The target is the CdiI immunity protein domain-containing protein from Pseudomonas.

Target sequence: MYEYVEYVLANYFNVAIGYSEGEAVSILRVHLASNPTLFIGVRAHVKRAFGDENFSWKEALSRNDVVTFESESEAREYAQNLLWSQVLKL

Starting minibinder sequence: SLEDMPPEEQEELEKMWAEATKALIEFFRRRMKAKGIPEETREVLIAQLKELLSEGPGSGVTIDIIREKFKDYQILSPFNLSEEEKEEVRRER

Here is the predicted structure of the unmutated complex.
Amino acid sequence: MYEYVEYVLANYFNVAIGYSEGEAVSILRVHLASNPTLFIGVRAHVKRAFGDENFSWKEALSRNDVVTFESESEAREYAQNLLWSQVLKL
Amino acid sequence: SLEDMPPEEQEELEKMWAEATKALIEFFRRRMKAKGIPEETREVLIAQLKELLSEGPGSGVTIDIIREKFKDYQILSPFNLSEEEKEEVRRER
């Protein structure tokens, strides 16, 4: 459903990629600024996903091997700090 | 393309580019220093990174281009980590 969210998690924040969190944020932001179509898509999907009560941040983070939380609220807080605040500066 | 965006969004992407490239250059410096790369070599590599980034926002620069350019120095983390290396990254999270 939110393919740009899945893309970002899988390709920047997946542990198999091996970036630290700060490194991943910086590299992703370079890529977003270099590719306006990607930036628009990522911003739109992140905003929509945070407003969608049926979207699980816990499942999204786990299936993309980013991090596993026990609760949905912990996962949402982590994702909000990472994507909303650090990547998009919203 | 960047030229086709509203002026406000162009300015947003230009600001993002400036902030993100500054942060990336700083991560490069710290990573190279931690790996013991001599100062003279570090400045050469920083100049190369800046040249790669010189086209600015909208240029199409990707992580793959950057990783390939600097792969011999292993400044960015390599792909295909072992399970032990993956666990180390998870601990940082």

All structures and binding effects here are computed, and confirming them would take experiments.

Step 1 makes the binder mutations A20L and I75K, with the starting design as the baseline. A20, in helix 1, rests against target R29 and V30, while loop residue I75 has no lasting target contact. Predicted affinity falls sharply. The variant cannot be placed reliably on the target, so there are no new contacts to read. Leucine may be too large for the space alanine fills, though its effect cannot be separated from the lysine's. Neither mutation is kept.

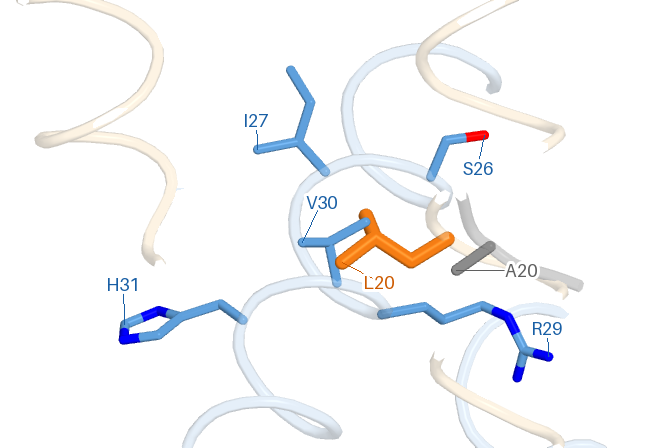
A20L laid onto the earlier design's pose, with the old side chain gray, the new one orange and target S26, I27, R29, V30 and H31 blue. Each close-up shows one of several predicted models, with close polar atoms joined by dashes; the discussion ignores those that don't recur across predictions.

Step 2 pairs R31L with N80D. Binder R31, in helix 1, forms a salt bridge with target E23, and loop residue N80 grazes target A16. The variant comes out behind in the prediction and is set aside. Neither new residue holds a contact, and binder L81 and R93 lose their packing on target A16 and V67, respectively. Leucine cannot pair with a carboxylate, which plausibly explains part of the loss.

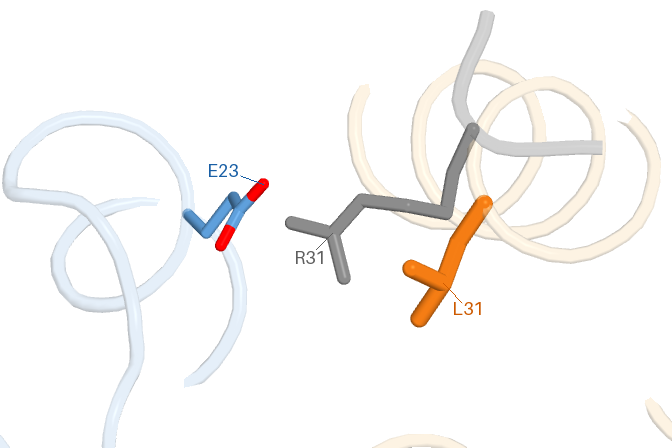
R31L beside target E23.

Step 3 combines A20M, at the alanine facing target R29 and V30, with F79W, at a loop residue lying against target I17. Predicted binding is much weaker, and the baseline stands. No dependable bound arrangement emerges. Both mutations add bulk at existing contacts, so crowding at either site is a possible cause.

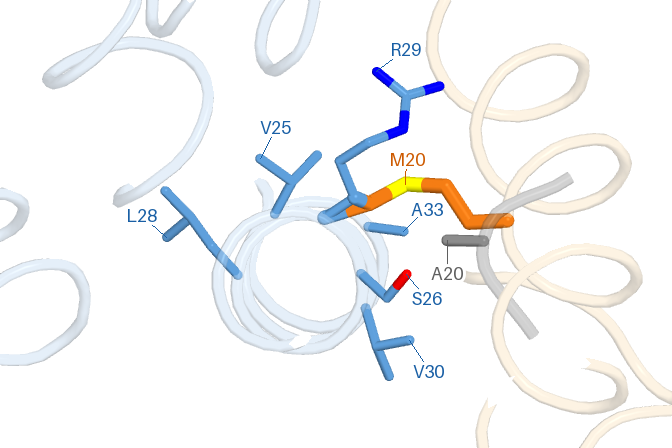
A20M among target S26, R29, V30 and A33.

Step 4 introduces L13A and R67K. Binder L13, in helix 1, lies against target P36 and F39, and R67, in helix 3, hydrogen-bonds to target Y19. The predicted effect is strongly negative, so both are dropped. The binder's placement becomes uncertain. Alanine offers less nonpolar surface than leucine, and lysine lacks arginine's reach and hydrogen-bonding geometry; either could matter.

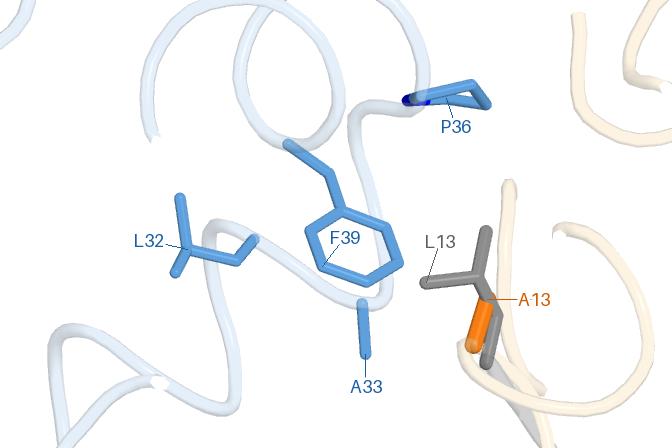
L13A with target L32, A33, P36 and F39.

Step 5 changes one loop residue, S77P. The serine sits against target G18 and hydrogen-bonds to its backbone. Predicted affinity rises sharply, and this variant becomes the baseline. Proline gives up the hydrogen bond but packs against both G18 and Y19 of the target. Its compact ring probably suits the surface beside the tyrosine, and its restricted backbone may hold the loop in a shape ready to bind.

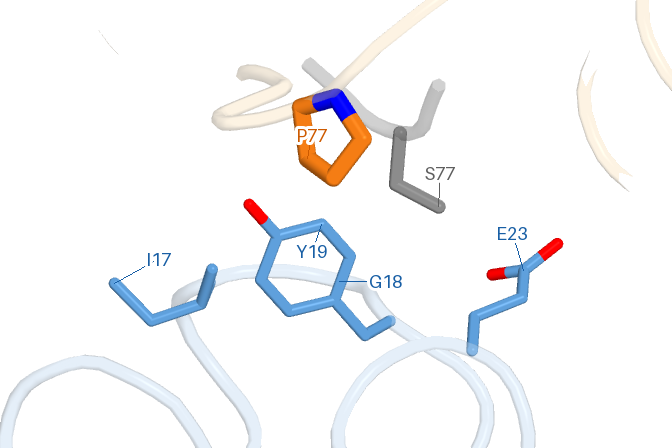
S77P next to target I17, G18, Y19 and E23.

Step 6 tests V89R in helix 4, where the valine touches target V15. Predicted binding is essentially unchanged, and the baseline keeps its valine. Arginine maintains the V15 contact and reaches target G18, hydrogen-bonding to its backbone, while binder R93 loses its bond to the backbone of target V66. The gain and the loss may cancel.

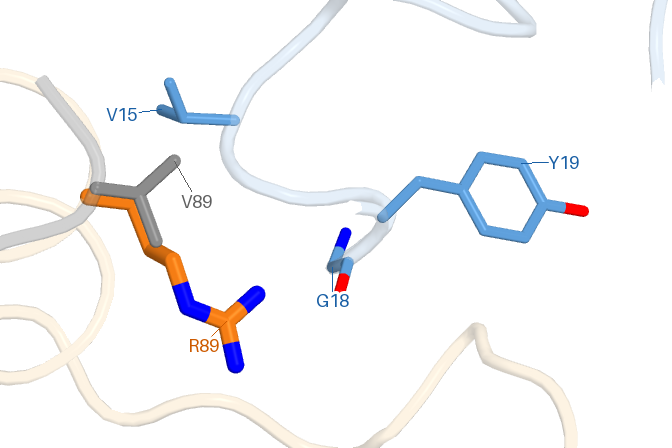
V89R with target V15, G18 and Y19.

Step 7 makes A20K and P77L, replacing the alanine against target R29 and V30 and the proline against target G18 and Y19. The pair comes out far behind in the prediction and is discarded. There is no trustworthy model of the complex to inspect. Lysine would bring length and positive charge close to target R29, and leucine would release the loop's backbone constraint, so both could contribute.

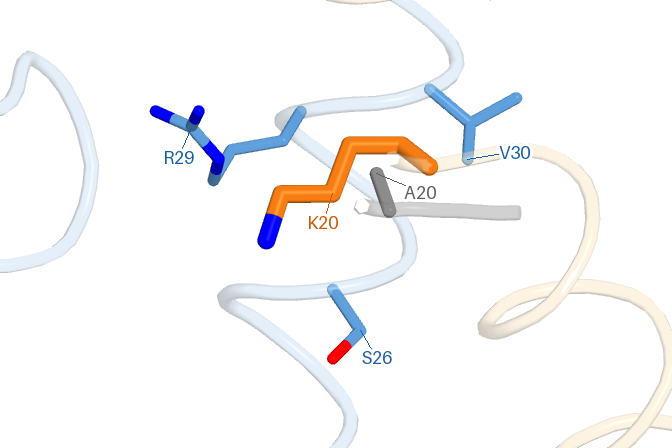
A20K facing target S26, R29 and V30.

Step 8 is M16W in helix 1, where the methionine nestles among target R29, L32, A33 and F39. Predicted affinity falls steeply, so methionine stays. Tryptophan hydrogen-bonds to the backbone of target R29 and reaches target V87 and L88, but no longer touches L32. The salt bridge from binder E12 to target R43 disappears, as does the contact of binder L81 with target A16. A flexible chain seems to fit this site, whereas a rigid indole may shift the binder to make room.

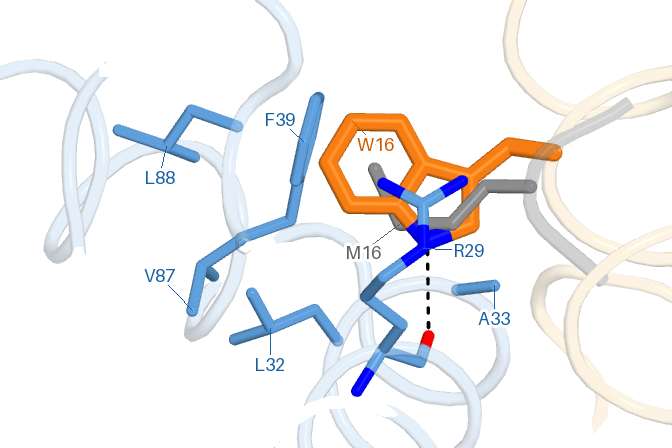
M16W among target R29, L32, A33, F39, V87 and L88.

Step 9 brings together L2F and R31K. Binder L2, in the opening loop, only brushes target P36, and R31 pairs with target E23. The predicted effect is negative, and neither is retained. Phenylalanine remains peripheral and lysine preserves the salt bridge. Elsewhere, binder M5 loses target I40, while binder R93 gains a hydrogen bond to the backbone of target Y19. These contacts do not clearly explain the result.

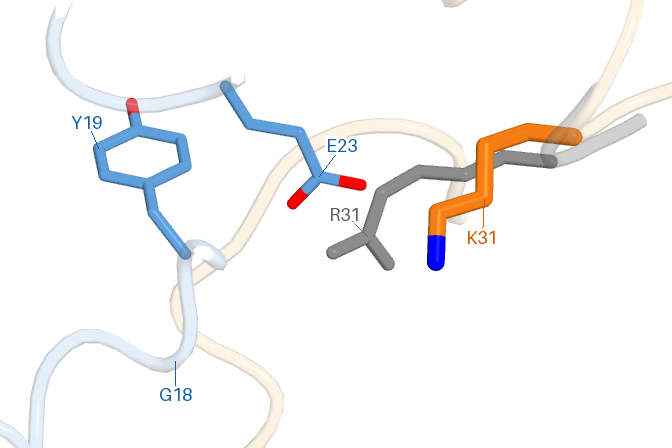
R31K with target G18, Y19 and E23.

Step 10 places V89W at the helix 4 contact with target V15. The variant is about level with the baseline in the prediction and is not adopted. Tryptophan simply keeps the same contact. With valine, arginine and tryptophan faring alike, this position probably has room to spare and little to gain from a larger side chain.

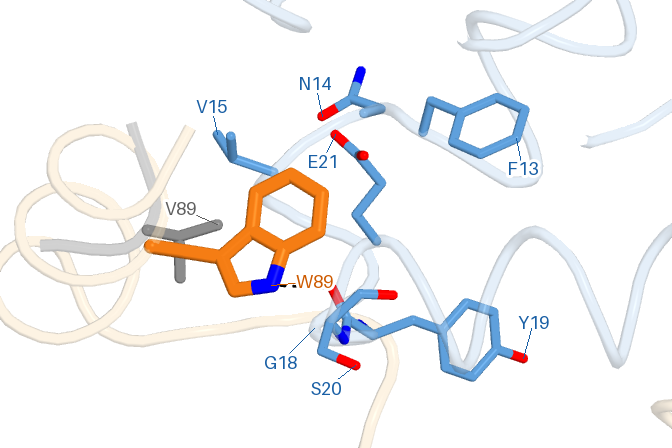
V89W near target F13, V15, G18 and Y19.

Step 11 joins L2F, at the fringe of target P36, with L13A, at the leucine covering target P36 and F39. Predicted binding is far weaker, leaving the baseline in place. Binder F2 still only skims P36, and A13 loses both of leucine's partners, making just a faint contact with target A33. Binder M5 and L24 also come away from target I40 and V30, respectively. Lost hydrophobic packing at position 13 is the likelier cause and would fit step 4, although neither step isolates it.

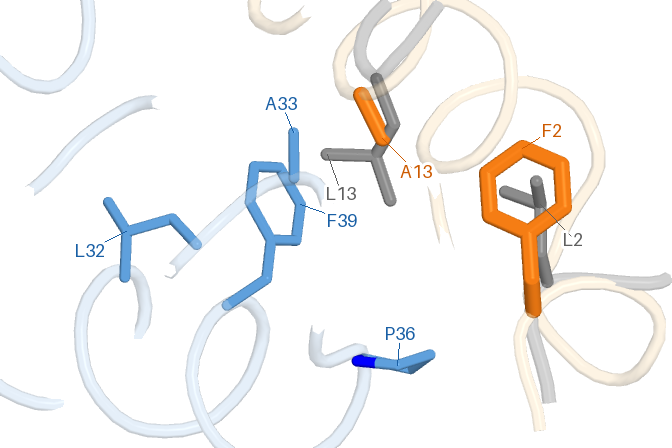
L13A and L2F with target L32, A33, P36 and F39.

Step 12 applies E9K and P77W. Binder E9, in helix 1, forms a salt bridge with target R43, while P77 rests on target G18 and Y19. Predicted affinity falls a long way, and both are dropped. Lysine now puts a positive charge near R43. Tryptophan retains proline's partners and hydrogen-bonds to the G18 backbone. Charge repulsion, a looser loop or both may outweigh that bond.

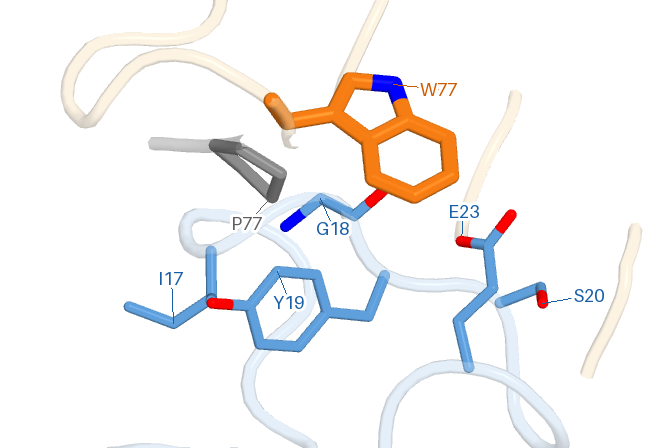
P77W beside target I17, G18, Y19, S20 and E23.

Step 13 makes I63Y in helix 3, where the isoleucine meets target I27. This mutation comes out behind in the prediction and is not kept. Tyrosine holds on to I27 and adds target Y19, so the contacts alone do not account for the loss. Its long aromatic side chain and hydroxyl may be awkward to accommodate here.

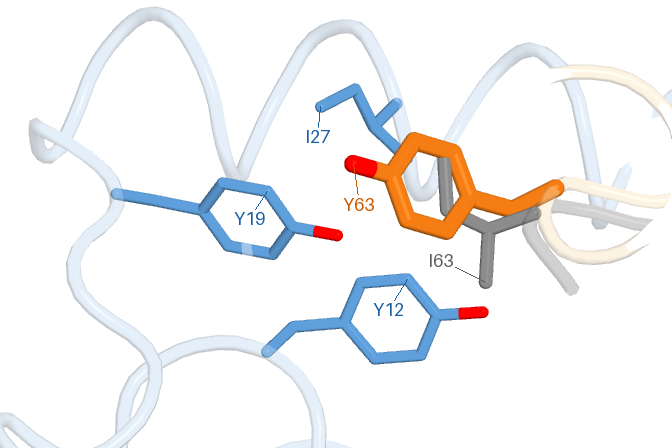
I63Y with target Y12, Y19 and I27.

Step 14 alters helix 1 with W17M and A20N. In the baseline, W17 spans target V30, A33 and S34, and A20 faces target R29 and V30. The predicted effect is heavily negative; the baseline holds. Methionine reaches only A33, while asparagine trades V30 for packing and a hydrogen bond with target S26. The salt bridges from binder E12 to target R43 and from binder R31 to target E23 both break. Losing the broad indole and inserting a larger polar group may together unseat the helix.

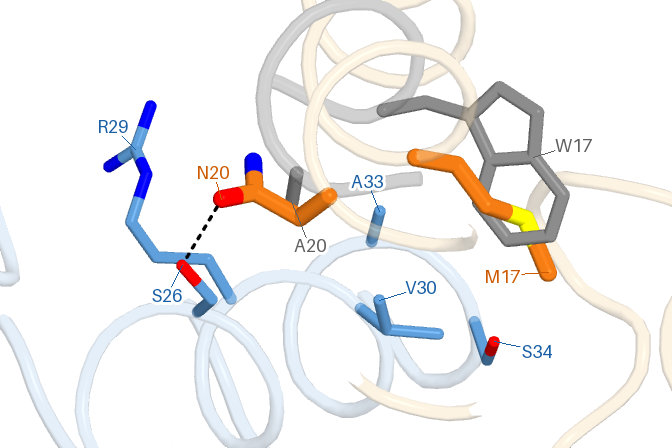
W17M and A20N against target S26, R29, V30, A33 and S34.

Step 15 tests P77L alone, at the loop contact with target G18 and Y19. Predicted binding is weaker, so proline remains. Leucine finds no stable partner, and binder W17 loses target V30. This suggests that proline's value lies in its shape and rigidity more than in its nonpolar character. The much larger loss in step 7, from the same baseline, implies that A20K adds a penalty there.

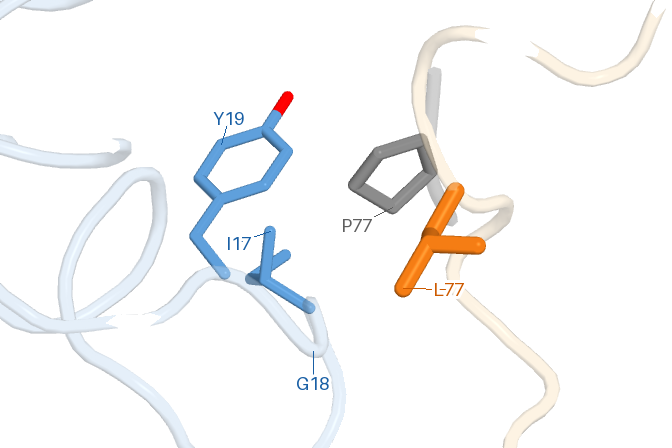
P77L next to target I17, G18 and Y19.

Step 16 combines F27V in helix 1 with I63P in helix 3. Binder F27 lies across target G22, E23 and S26, and I63 touches target I27. The variant comes out ahead in the prediction, and both mutations join S77P in the baseline. Valine keeps only E23, whereas proline contacts target Y12, I27 and H31. A compact ring may settle among those side chains better than the tyrosine of step 13, but the gain belongs to the pair.

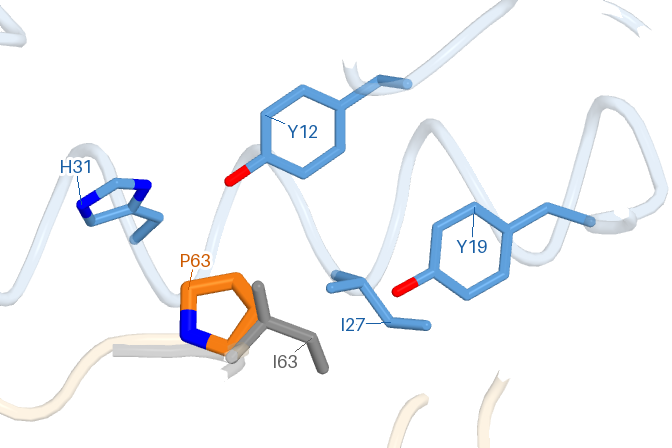
I63P among target Y12, Y19, I27 and H31.

Step 17 makes A20W, opposite target R29 and V30, and V27Q, where the valine touches target E23. Predicted affinity falls markedly, and neither carries forward. Tryptophan adds target A33, and glutamine hydrogen-bonds to target S26. However, binder M16 loses target R29 and A33, and binder E12 loses its salt bridge to target R43. The indole appears to displace the nearby methionine, which fits the poor showing of the other variants that enlarge position 20.

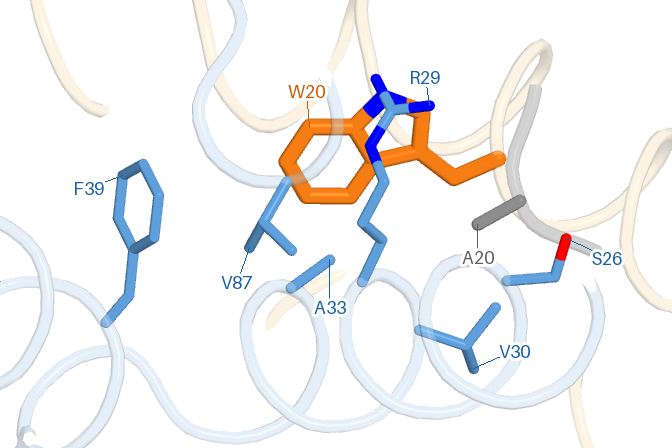
A20W with target S26, R29, V30, A33, F39 and V87.

Step 18 pairs E12R with F79G. Binder E12, in helix 1, is salt-bridged to target R43, and loop residue F79 by now only grazes target I17. The predicted effect is positive, and the baseline takes both mutations. R12 sits near the like-charged R43, which offers no explanation for the gain. G79 makes little contact itself, but binder L81 gains a backbone hydrogen bond with target A16 and packing against target G18, and binder K86 picks up target V15. Glycine may let the loop settle closer, although the two mutations are not tested separately.

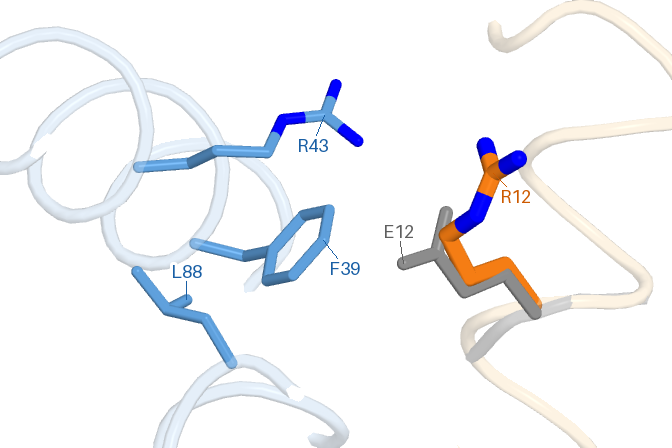
E12R near target F39, R43 and L88.

Step 19 introduces E9K and L24F in helix 1, where E9 pairs with target R43 and L24 leans on target V30. Predicted binding is much weaker, and the baseline is unchanged. Lysine holds no contact, while phenylalanine touches target I27 as well as V30. Some packing appears elsewhere, but the L81 and K86 contacts gained in step 18 vanish. The missing salt bridge is a plausible cause, as in step 12, though added bulk at position 24 could also move the binder.

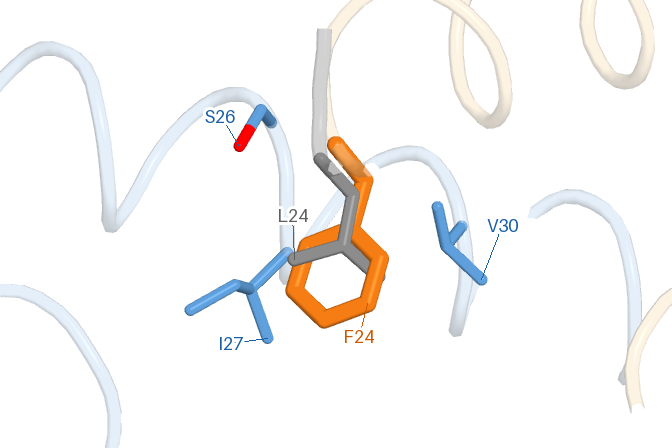
L24F facing target S26, I27 and V30.

The best design overall is the one from step 18. It carries E12R, F27V, I63P, S77P and F79G, and comes out far ahead of the start in the prediction, with a confidently modelled interface.

Final sequence: SLEDMPPEEQERLEKMWAEATKALIEVFRRRMKAKGIPEETREVLIAQLKELLSEGPGSGVTPDIIREKFKDYQILPPGNLSEEEKEEVRRER

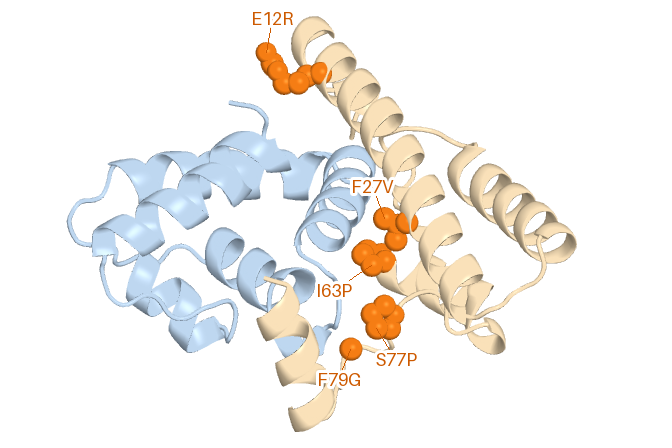
The whole final complex, with the target pale blue, the binder pale orange and the side chains that differ from the start as orange spheres.

Against this target, the predictions favor a binder whose helix 1 lays a closely fitted nonpolar face over target R29, V30, A33, P36 and F39. On the binder, that means leucine at 13, flexible methionine at 16, broad tryptophan at 17, small alanine at 20 and leucine at 24. Around this face, binder E9, E19 and R31 pair with target R43, R29 and E23, respectively. The backbone of binder residues 58 to 61 hydrogen-bonds to target A33 and S34, and binder R67 bonds to target Y19.

Elsewhere, the predictions favor compact residues that shape the backbone: proline at 77 against target G18 and Y19, proline at 63 against target Y12, I27 and H31, and glycine at 79 beside target A16. Only proline 77 is supported in isolation, since proline 63 arrives with valine 27, and glycine 79 with arginine 12. Helix 4 covers target V15 and A16 and tolerates quite different side chains at position 89.

The predictions disfavor tryptophan at binder position 16, tyrosine at 63 and replacing the proline at 77. On the evidence of paired mutations, they also disfavor enlarging A20, trimming L13 or W17, replacing R31 and reversing the charge of E9. Extra contacts from a bigger side chain do not by themselves improve predicted binding, and they often come at the expense of contacts elsewhere.